Mutating a nanobody against a putative Se/S carrier protein

The target was a putative Se/S carrier protein-like domain-containing protein from Bacillota, possibly a single domain of it.

Target sequence: MADPMPVTDYYVLFFSHTSGMALYEFVRQRGIRVRISPAPRAATSCCGMSLLVEQRELEAVKACIEVSGIEIDKIVLLPRQIDPMRHKFC

Starting nanobody, numbered sequentially along the chain: QVQLVESGGGLVQVGGSLRLSCVVSGSVEDLYYMGWYRQAPGKRREMVADIVKYGPPNYAGSVKGRFTISRDNAKKTSYLQMNNVKPEDTGVYYCRLLNRGDYWGQGTQVTVSS

A model of the two together, with the target as the first chain:
């Protein structure tokens, strides 16, 4: 069941899958929770991967982007397109 | 207006210990990222240890198990405990803070002698 209320999330977009995975691992090593998510079609530059970041993690993720020097495309705020919260196995 | 001041550097014998401190002054509400970096002569500045707000410490492989980063948010201070130091740990140690800006301290020299 989809979430009936519009909820917005931040998507970190990338030019390559390699950059996306590098940032994912960088933030995970520091205890920051993010999810790998399909990039919103209209927002993507050339990579189908994005990192889904909740508001409370955003500033820490921004710090990691700066510290790591990993190139990103941009960060966009979009309505949440995530499936129901009963998604732990997929 | 934000300033970072490192202290605790100096001469230390191989195998010894040293504790570095970094005090943050100015109007800083949130310390989202604090890190310690070092630079040996002729080399690039490299991350040694860092810690995000509410996250676990993270370490460069060369110092893991020997160094410990910690923070005291009430005192706006970060610490780097250096144990079992090696000659390759010689360099200038800088603290770094990211919140709304990216700030660096002036550096403190650590020299490991045999």
């Amino acid at each position: 069941m989809a979430d009936p209320m519009p909820v917005t999330d931040y998507y970190v977009l990338f030019f390559s899958h390699t950059s996306g995975m590098a940032l994912y691992e960088f933030v995970r090593q520091r205890g920051i929770r993010v999810r790998i998510s399909p990039a919103p079609r209209a927002a993507t530059s050339c990579c189908g991967m994005s990192l889904l970041v909740e508001q409370r993690e955003l500033e820490a993720v921004k710090a990691c982007i700066e510290v790591s020097g990993i190139e990103i495309d941009k960060i966009v705020l979009l309505p949440r397109q995530i499936d129901p919260m009963r998604h732990k196995f997929c | 207006q934000v300033q970072l001041v490192e202290s605790g550097g100096g001469l230390v014998q191989v195998g010894g210990s040293l504790r570095l401190s970094c005090v943050v002054s100015g109007s800083v509400e949130d310390l989202y990222y604090m890190g310690w970096y070092r630079q040996a002569p002729g080399k690039r500045r490299e991350m040694v240890a860092d810690i995000v707000k509410y996250g676990p410490p993270n370490y460069a492989g060369s110092v893991k198990g020997r160094f410990t980063i910690s923070r005291d948010n009430a005192k706006k201070t970060s610490y780097l405990q250096m144990n079992n130091v090696k000659p390759e740990d010689t360099g200038v140690y800088y603290c770094r803070l990211l919140n709304r800006g990216d700030y660096w301290g002036q550096g403190t020299q650590v020299t490991v002698s045999s």

All structures and effects here were computed, not measured, with each outcome drawn from a comparison of how predicted interfaces scored.

The first round tested Y32I in the nanobody's CDR1, where the tyrosine lay against E59 on a target helix. Predicted affinity rose sharply. The isoleucine kept that contact and added the target's A60, although nanobody L98 lost touch with target V67. A compact, branched side chain probably fitted beside the small alanine better than a long aromatic one. This design became the reference, the best so far and the basis for further mutations.

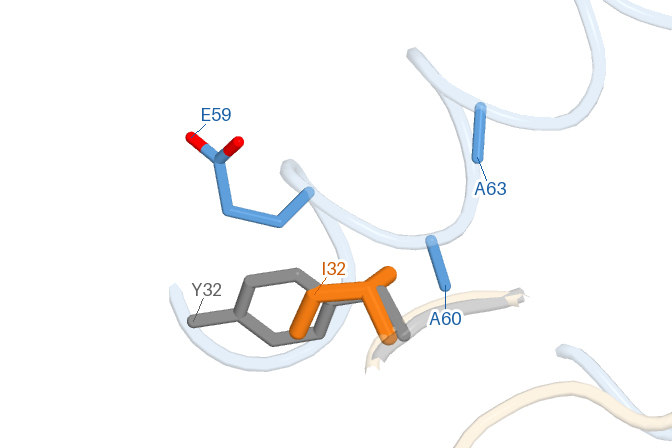
Y32I near target E59, A60 and A63, with the old side chain in gray, the new one in orange and target residues in blue. In every panel, a dashed line is a polar contact in that particular model; the text follows the consensus of the predictions, so the two can differ.

Round two combined I32Q+L98I. In the reference, nanobody I32 touched target E59 and A60, while L98 in CDR3 rested on A63 and E66 of the same helix. The score was essentially unchanged, and the reference stayed. Q32 still met E59 and hydrogen-bonded to the backbone of A60, I98 reached V67 as well, and nanobody D102 settled against target E66. Either both substitutions were tolerated or their effects cancelled.

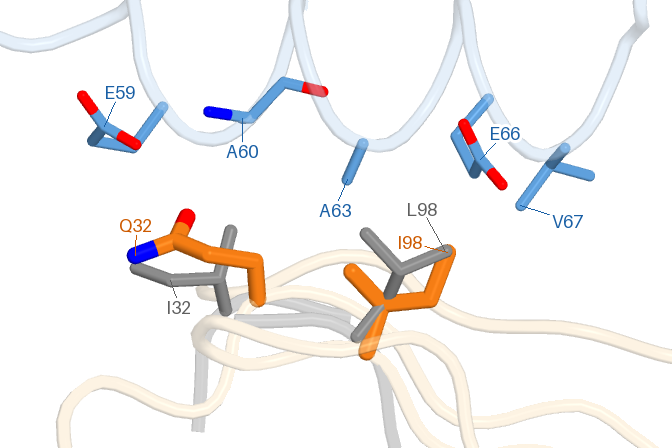
I32Q+L98I with target E59, A60, A63, E66 and V67.

Next came R96Y in CDR3, replacing an arginine that only grazed target E66 and V67. The variant was far inferior by the score and was dropped. The tyrosine grazed the same two residues, so the contacts did not explain the loss. The arginine may have offset the negative charge of E66 or supported the shape of its own loop.

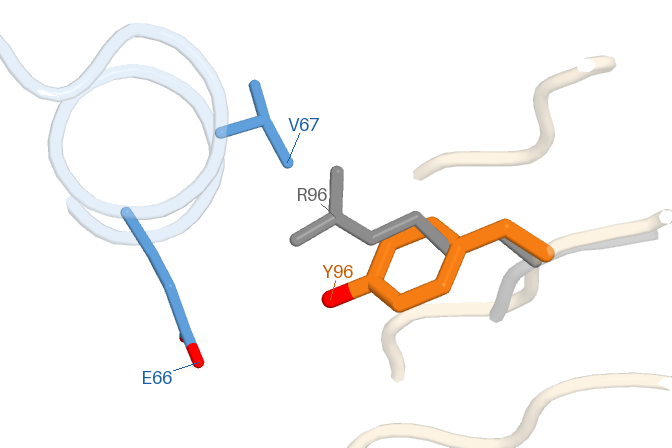
R96Y beside target E66 and V67.

In round four, Y33W altered a CDR1 tyrosine that leaned on target V67. Predicted affinity fell steeply, and the mutation was discarded. The nanobody could no longer be placed reliably on the target, leaving no new contacts to interpret. Tryptophan's larger ring system may not have fitted against the helix, or the tyrosine hydroxyl may have been needed.

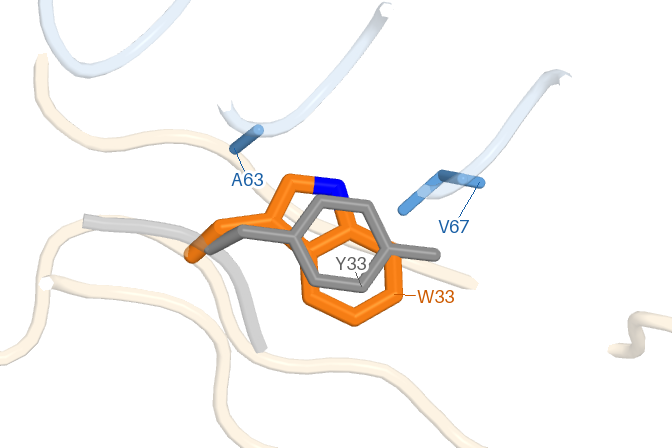
Y33W laid onto the reference pose, near target A63 and V67.

Round five made N58F in CDR2, where the asparagine touched target R30. This design was superior by the score and became the reference. The phenylalanine covered both Q29 and R30 on the target. Although these residues have polar tips, their side chains also contain stretches of hydrocarbon, which plausibly gave a broad nonpolar ring more to rest on than the short asparagine could use.

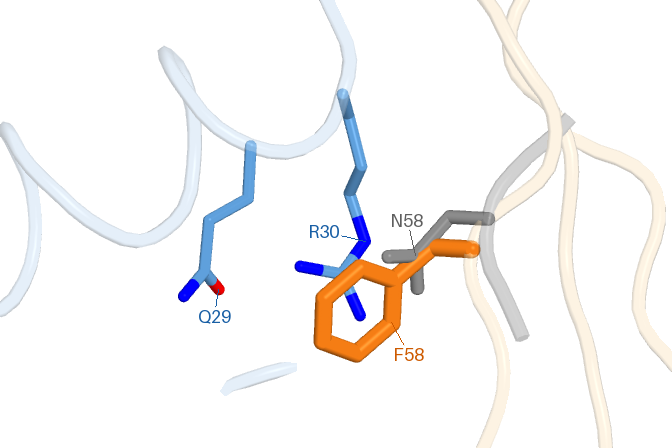
N58F beside target Q29 and R30.

D50T followed, at a CDR2 aspartate that formed a salt bridge with target R30. The result was a large fall in predicted affinity, so D50 was retained. No dependable binding arrangement emerged for the variant. Threonine can form hydrogen bonds but has no negative charge to pair with arginine, which suggested that the salt bridge helped hold the nanobody in position.

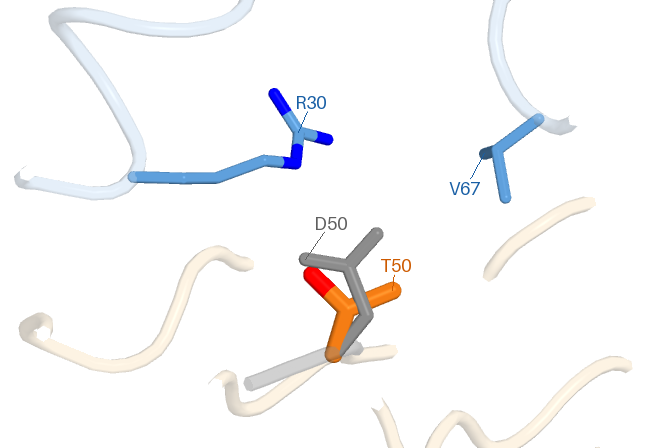
D50T laid onto the reference pose, with target R30 and V67.

Round seven paired two CDR2 mutations, G55N+F58I. The glycine had only brushed target R30, and the phenylalanine lay over Q29 and R30. Predicted affinity held about level, and neither was carried forward. N55 nestled against target R30 and G31 and hydrogen-bonded to their backbone, while I58 kept both of the ring's partners. Elsewhere, nanobody K53 gained a salt bridge to target E57 and L98 regained V67, but nanobody P56 lost R30 and G31. The asparagine seemed to have taken over the proline's place, trading one set of contacts for another.

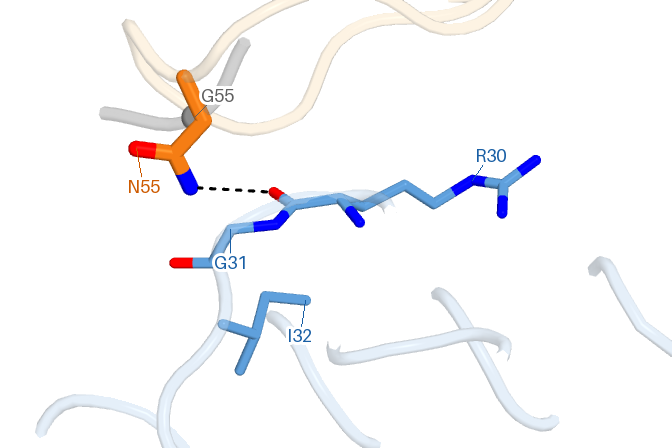
G55N with target R30, G31 and I32.

In round eight, D102N changed a CDR3 aspartate that sat close to the similarly charged target E66. The variant was indistinguishable from the reference by the score and was not kept. N102 made only faint contact with E66, while the K53 salt bridge to target E57 and the L98 contact with target V67 appeared again. Like charges repel, but this pair apparently cost little, perhaps because water screened it.

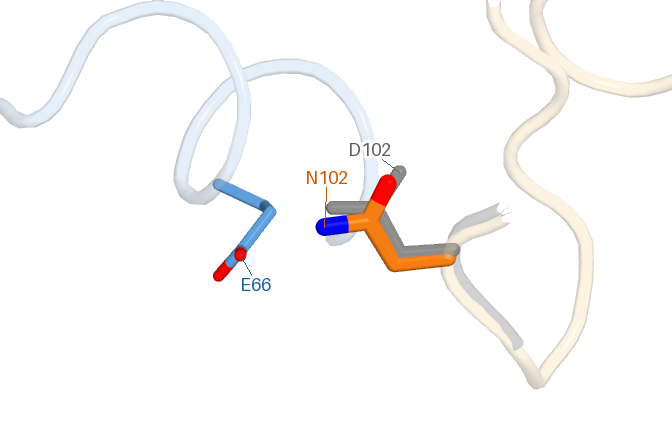
D102N beside target E66.

Round nine tried D50Y+F58T, changing both the aspartate that paired with target R30 and the ring that covered Q29 and R30. By the score the pair was greatly inferior, and it was set aside. The modelled complex was too uncertain to read contacts from. Given the D50T result, losing the charge could have been enough, so the round said little about threonine at position 58.

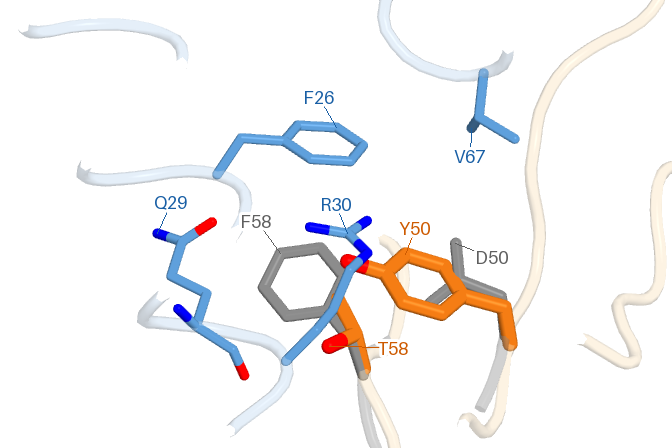
D50Y+F58T laid onto the reference pose, with target F26, Q29, R30 and V67.

The tenth round used D50G to remove the side chain that formed the salt bridge to target R30. Predicted affinity fell a long way, and the reference stood. Here too, the nanobody had no trustworthy placement. Glycine cannot crowd its neighbors, so excess bulk could not explain all the losses at this position, and the missing carboxylate was the likelier common cause.

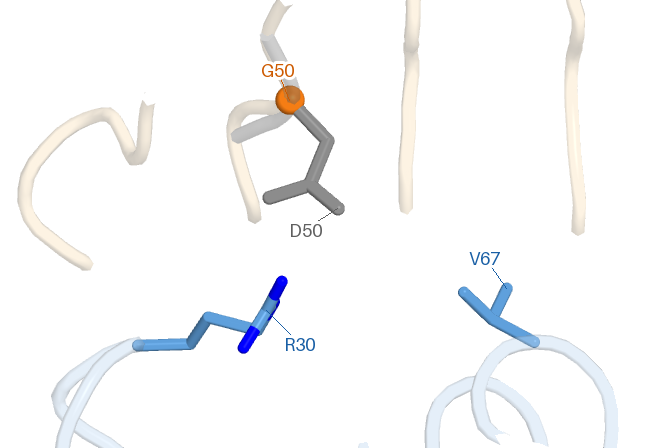
D50G laid onto the reference pose, near target R30 and V67.

Round eleven introduced L98V+R100G in CDR3. The leucine rested on target A63 and E66, whereas the arginine had no consistent contact with the target. Predicted affinity rose, and the double mutant became the reference. V98 touched V67 in addition to A63 and E66, G100 had no lasting partner, and nanobody D102 came to lie against target E66. The shorter valine may have seated the loop better, or glycine may have eased its turn, but neither was tested alone. Contact between position 98 and V67 had also appeared in rounds with no gain, so it was not a sufficient explanation.

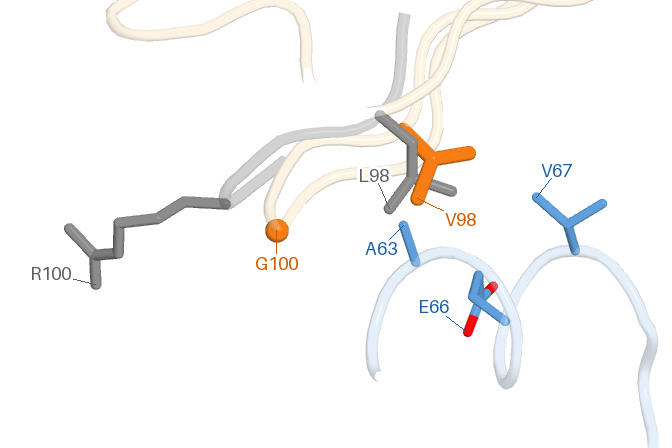
L98V+R100G with target A63, E66 and V67.

In round twelve, D50Q replaced the aspartate that now both lay against target R30 and formed a salt bridge with it. This variant proved inferior by the score and was not adopted. Q50 hydrogen-bonded to R30, and the surrounding contacts shifted. Nanobody V52 reached target C64, and K53 touched target A60 and hydrogen-bonded to the backbone of target R56, while nanobody P56 lost R30 and G31. The neutral amide appeared to replace the charge pair only in part, consistent with a milder loss than in the earlier rounds at this position.

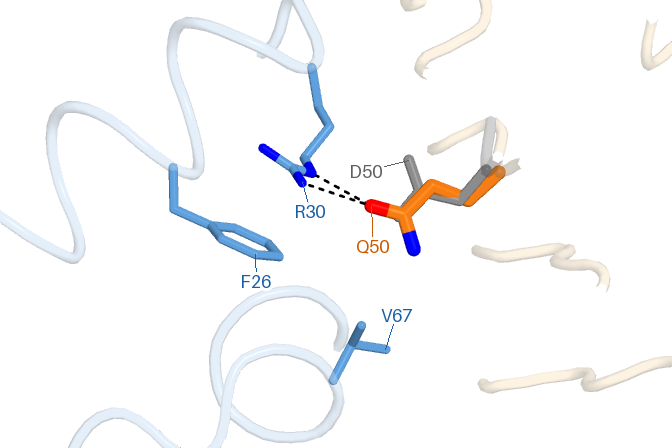
D50Q with target F26, R30 and V67.

V52Y came next, at a CDR2 valine that sat among the target's R30, I32 and A60. Predicted affinity fell, so the valine stayed. The tyrosine kept target R30 and I32 and reached A63 and C64, but gave up A60. Although it touched more residues, the ring probably fitted less comfortably in a space suited to a small branched side chain.

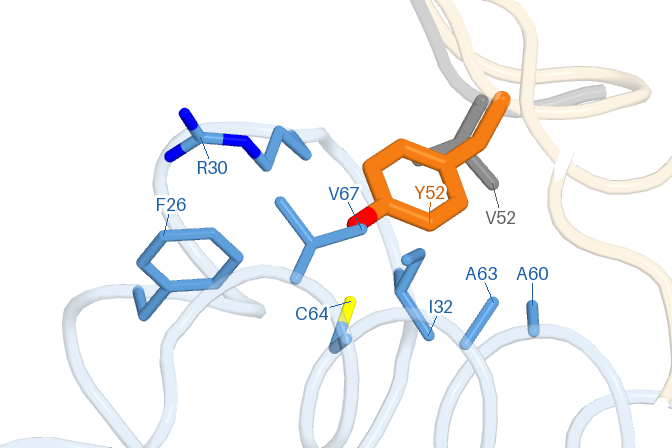
V52Y among target F26, R30, I32, A60, A63, C64 and V67.

Round fourteen tested F58Y, adding a hydroxyl to the ring that covered target Q29 and R30. The score hardly moved, and F58 remained. Y58 preserved both contacts and formed a hydrogen bond to Q29. Such a bond often just replaces bonds to water, which may be why it brought no clear benefit.

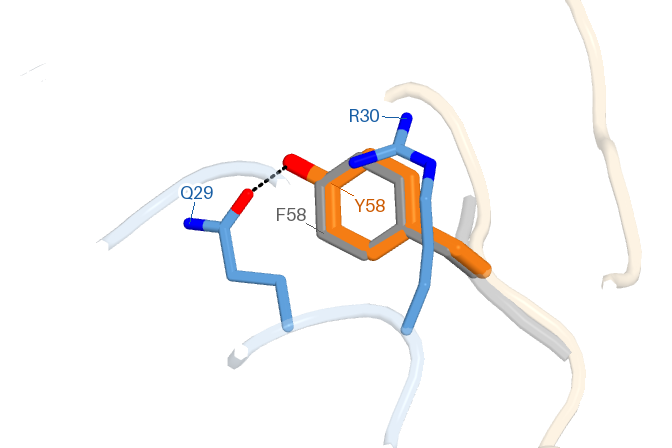
F58Y beside target Q29 and R30.

In round fifteen, D102T changed the aspartate lying against target E66, one negative charge beside another. Predicted affinity stayed much the same, as did the reference. T102 hydrogen-bonded to E66, while nanobody V98 lost its contact with target V67. Together with D102N, this suggested that relieving the repulsion at this position offered little.

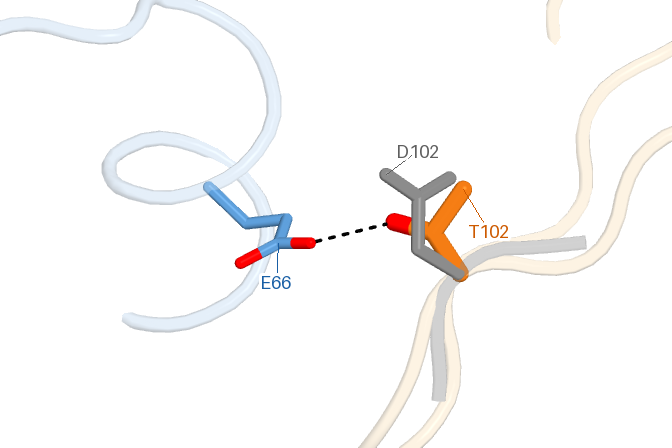
D102T beside target E66.

Round sixteen combined P56K+F58L in CDR2. The proline rested on target R30 and G31, and the phenylalanine on Q29 and R30. The pair came out about even by the score and was not carried forward. K56 touched G31 and formed a backbone-to-backbone hydrogen bond with R30, which proline, lacking an amide hydrogen, could not have donated. L58 kept Q29 and R30. Nanobody Y54 gained contact with target R56, but V52 lost R30, so the small gains and losses may have balanced.

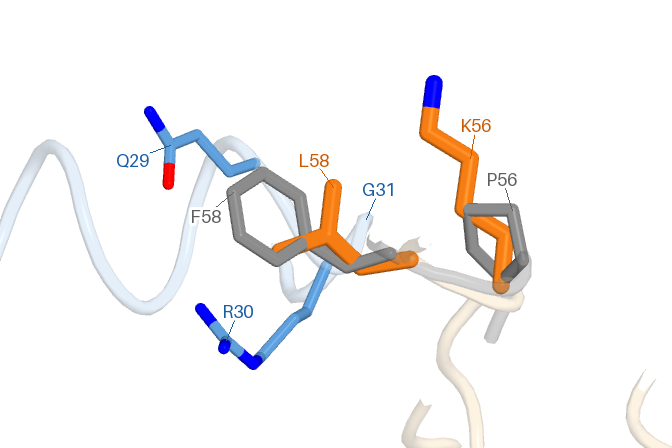
P56K+F58L with target Q29, R30 and G31.

The best design overall was the reference from round eleven, carrying Y32I+N58F+L98V+R100G. It was far superior to the start by the score, and its interface was predicted with confidence.

Final nanobody: QVQLVESGGGLVQVGGSLRLSCVVSGSVEDLIYMGWYRQAPGKRREMVADIVKYGPPFYAGSVKGRFTISRDNAKKTSYLQMNNVKPEDTGVYYCRLVNGGDYWGQGTQVTVSS

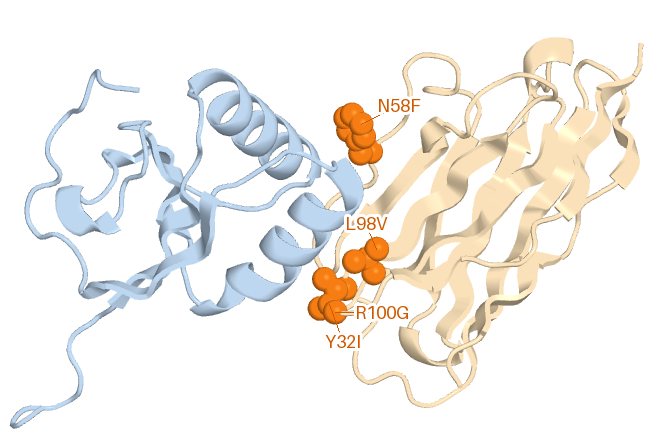
The whole final complex, with the target in pale blue, the nanobody in pale orange and side chains that differ from the start as orange spheres.

The predictions favored a binder that held two patches of this target. At the patch from Q29 to I32, the central feature was target R30, which called for a negatively charged partner at nanobody position 50. Around it, the preferred design had a small branched V52, P56 against target R30 and G31, and a sizeable hydrophobic side chain at 58. Phenylalanine and tyrosine served equally there, and leucine and isoleucine looked tolerable in double mutants.

Along the target helix from E59 to V67, the predictions favored compact side chains, with isoleucine at nanobody position 32 and valine at 98, the latter tested only together with G100. They also favored keeping nanobody Y33 and R96 near target V67, despite the arginine's light contact, and were indifferent among aspartate, asparagine and threonine at 102. The changes to avoid, by these predictions, were removing the charge at 50, putting tryptophan at 33 or tyrosine at 32, 52 or 96, and adding hydrogen bonds at the expense of existing close contacts in the hope of a gain.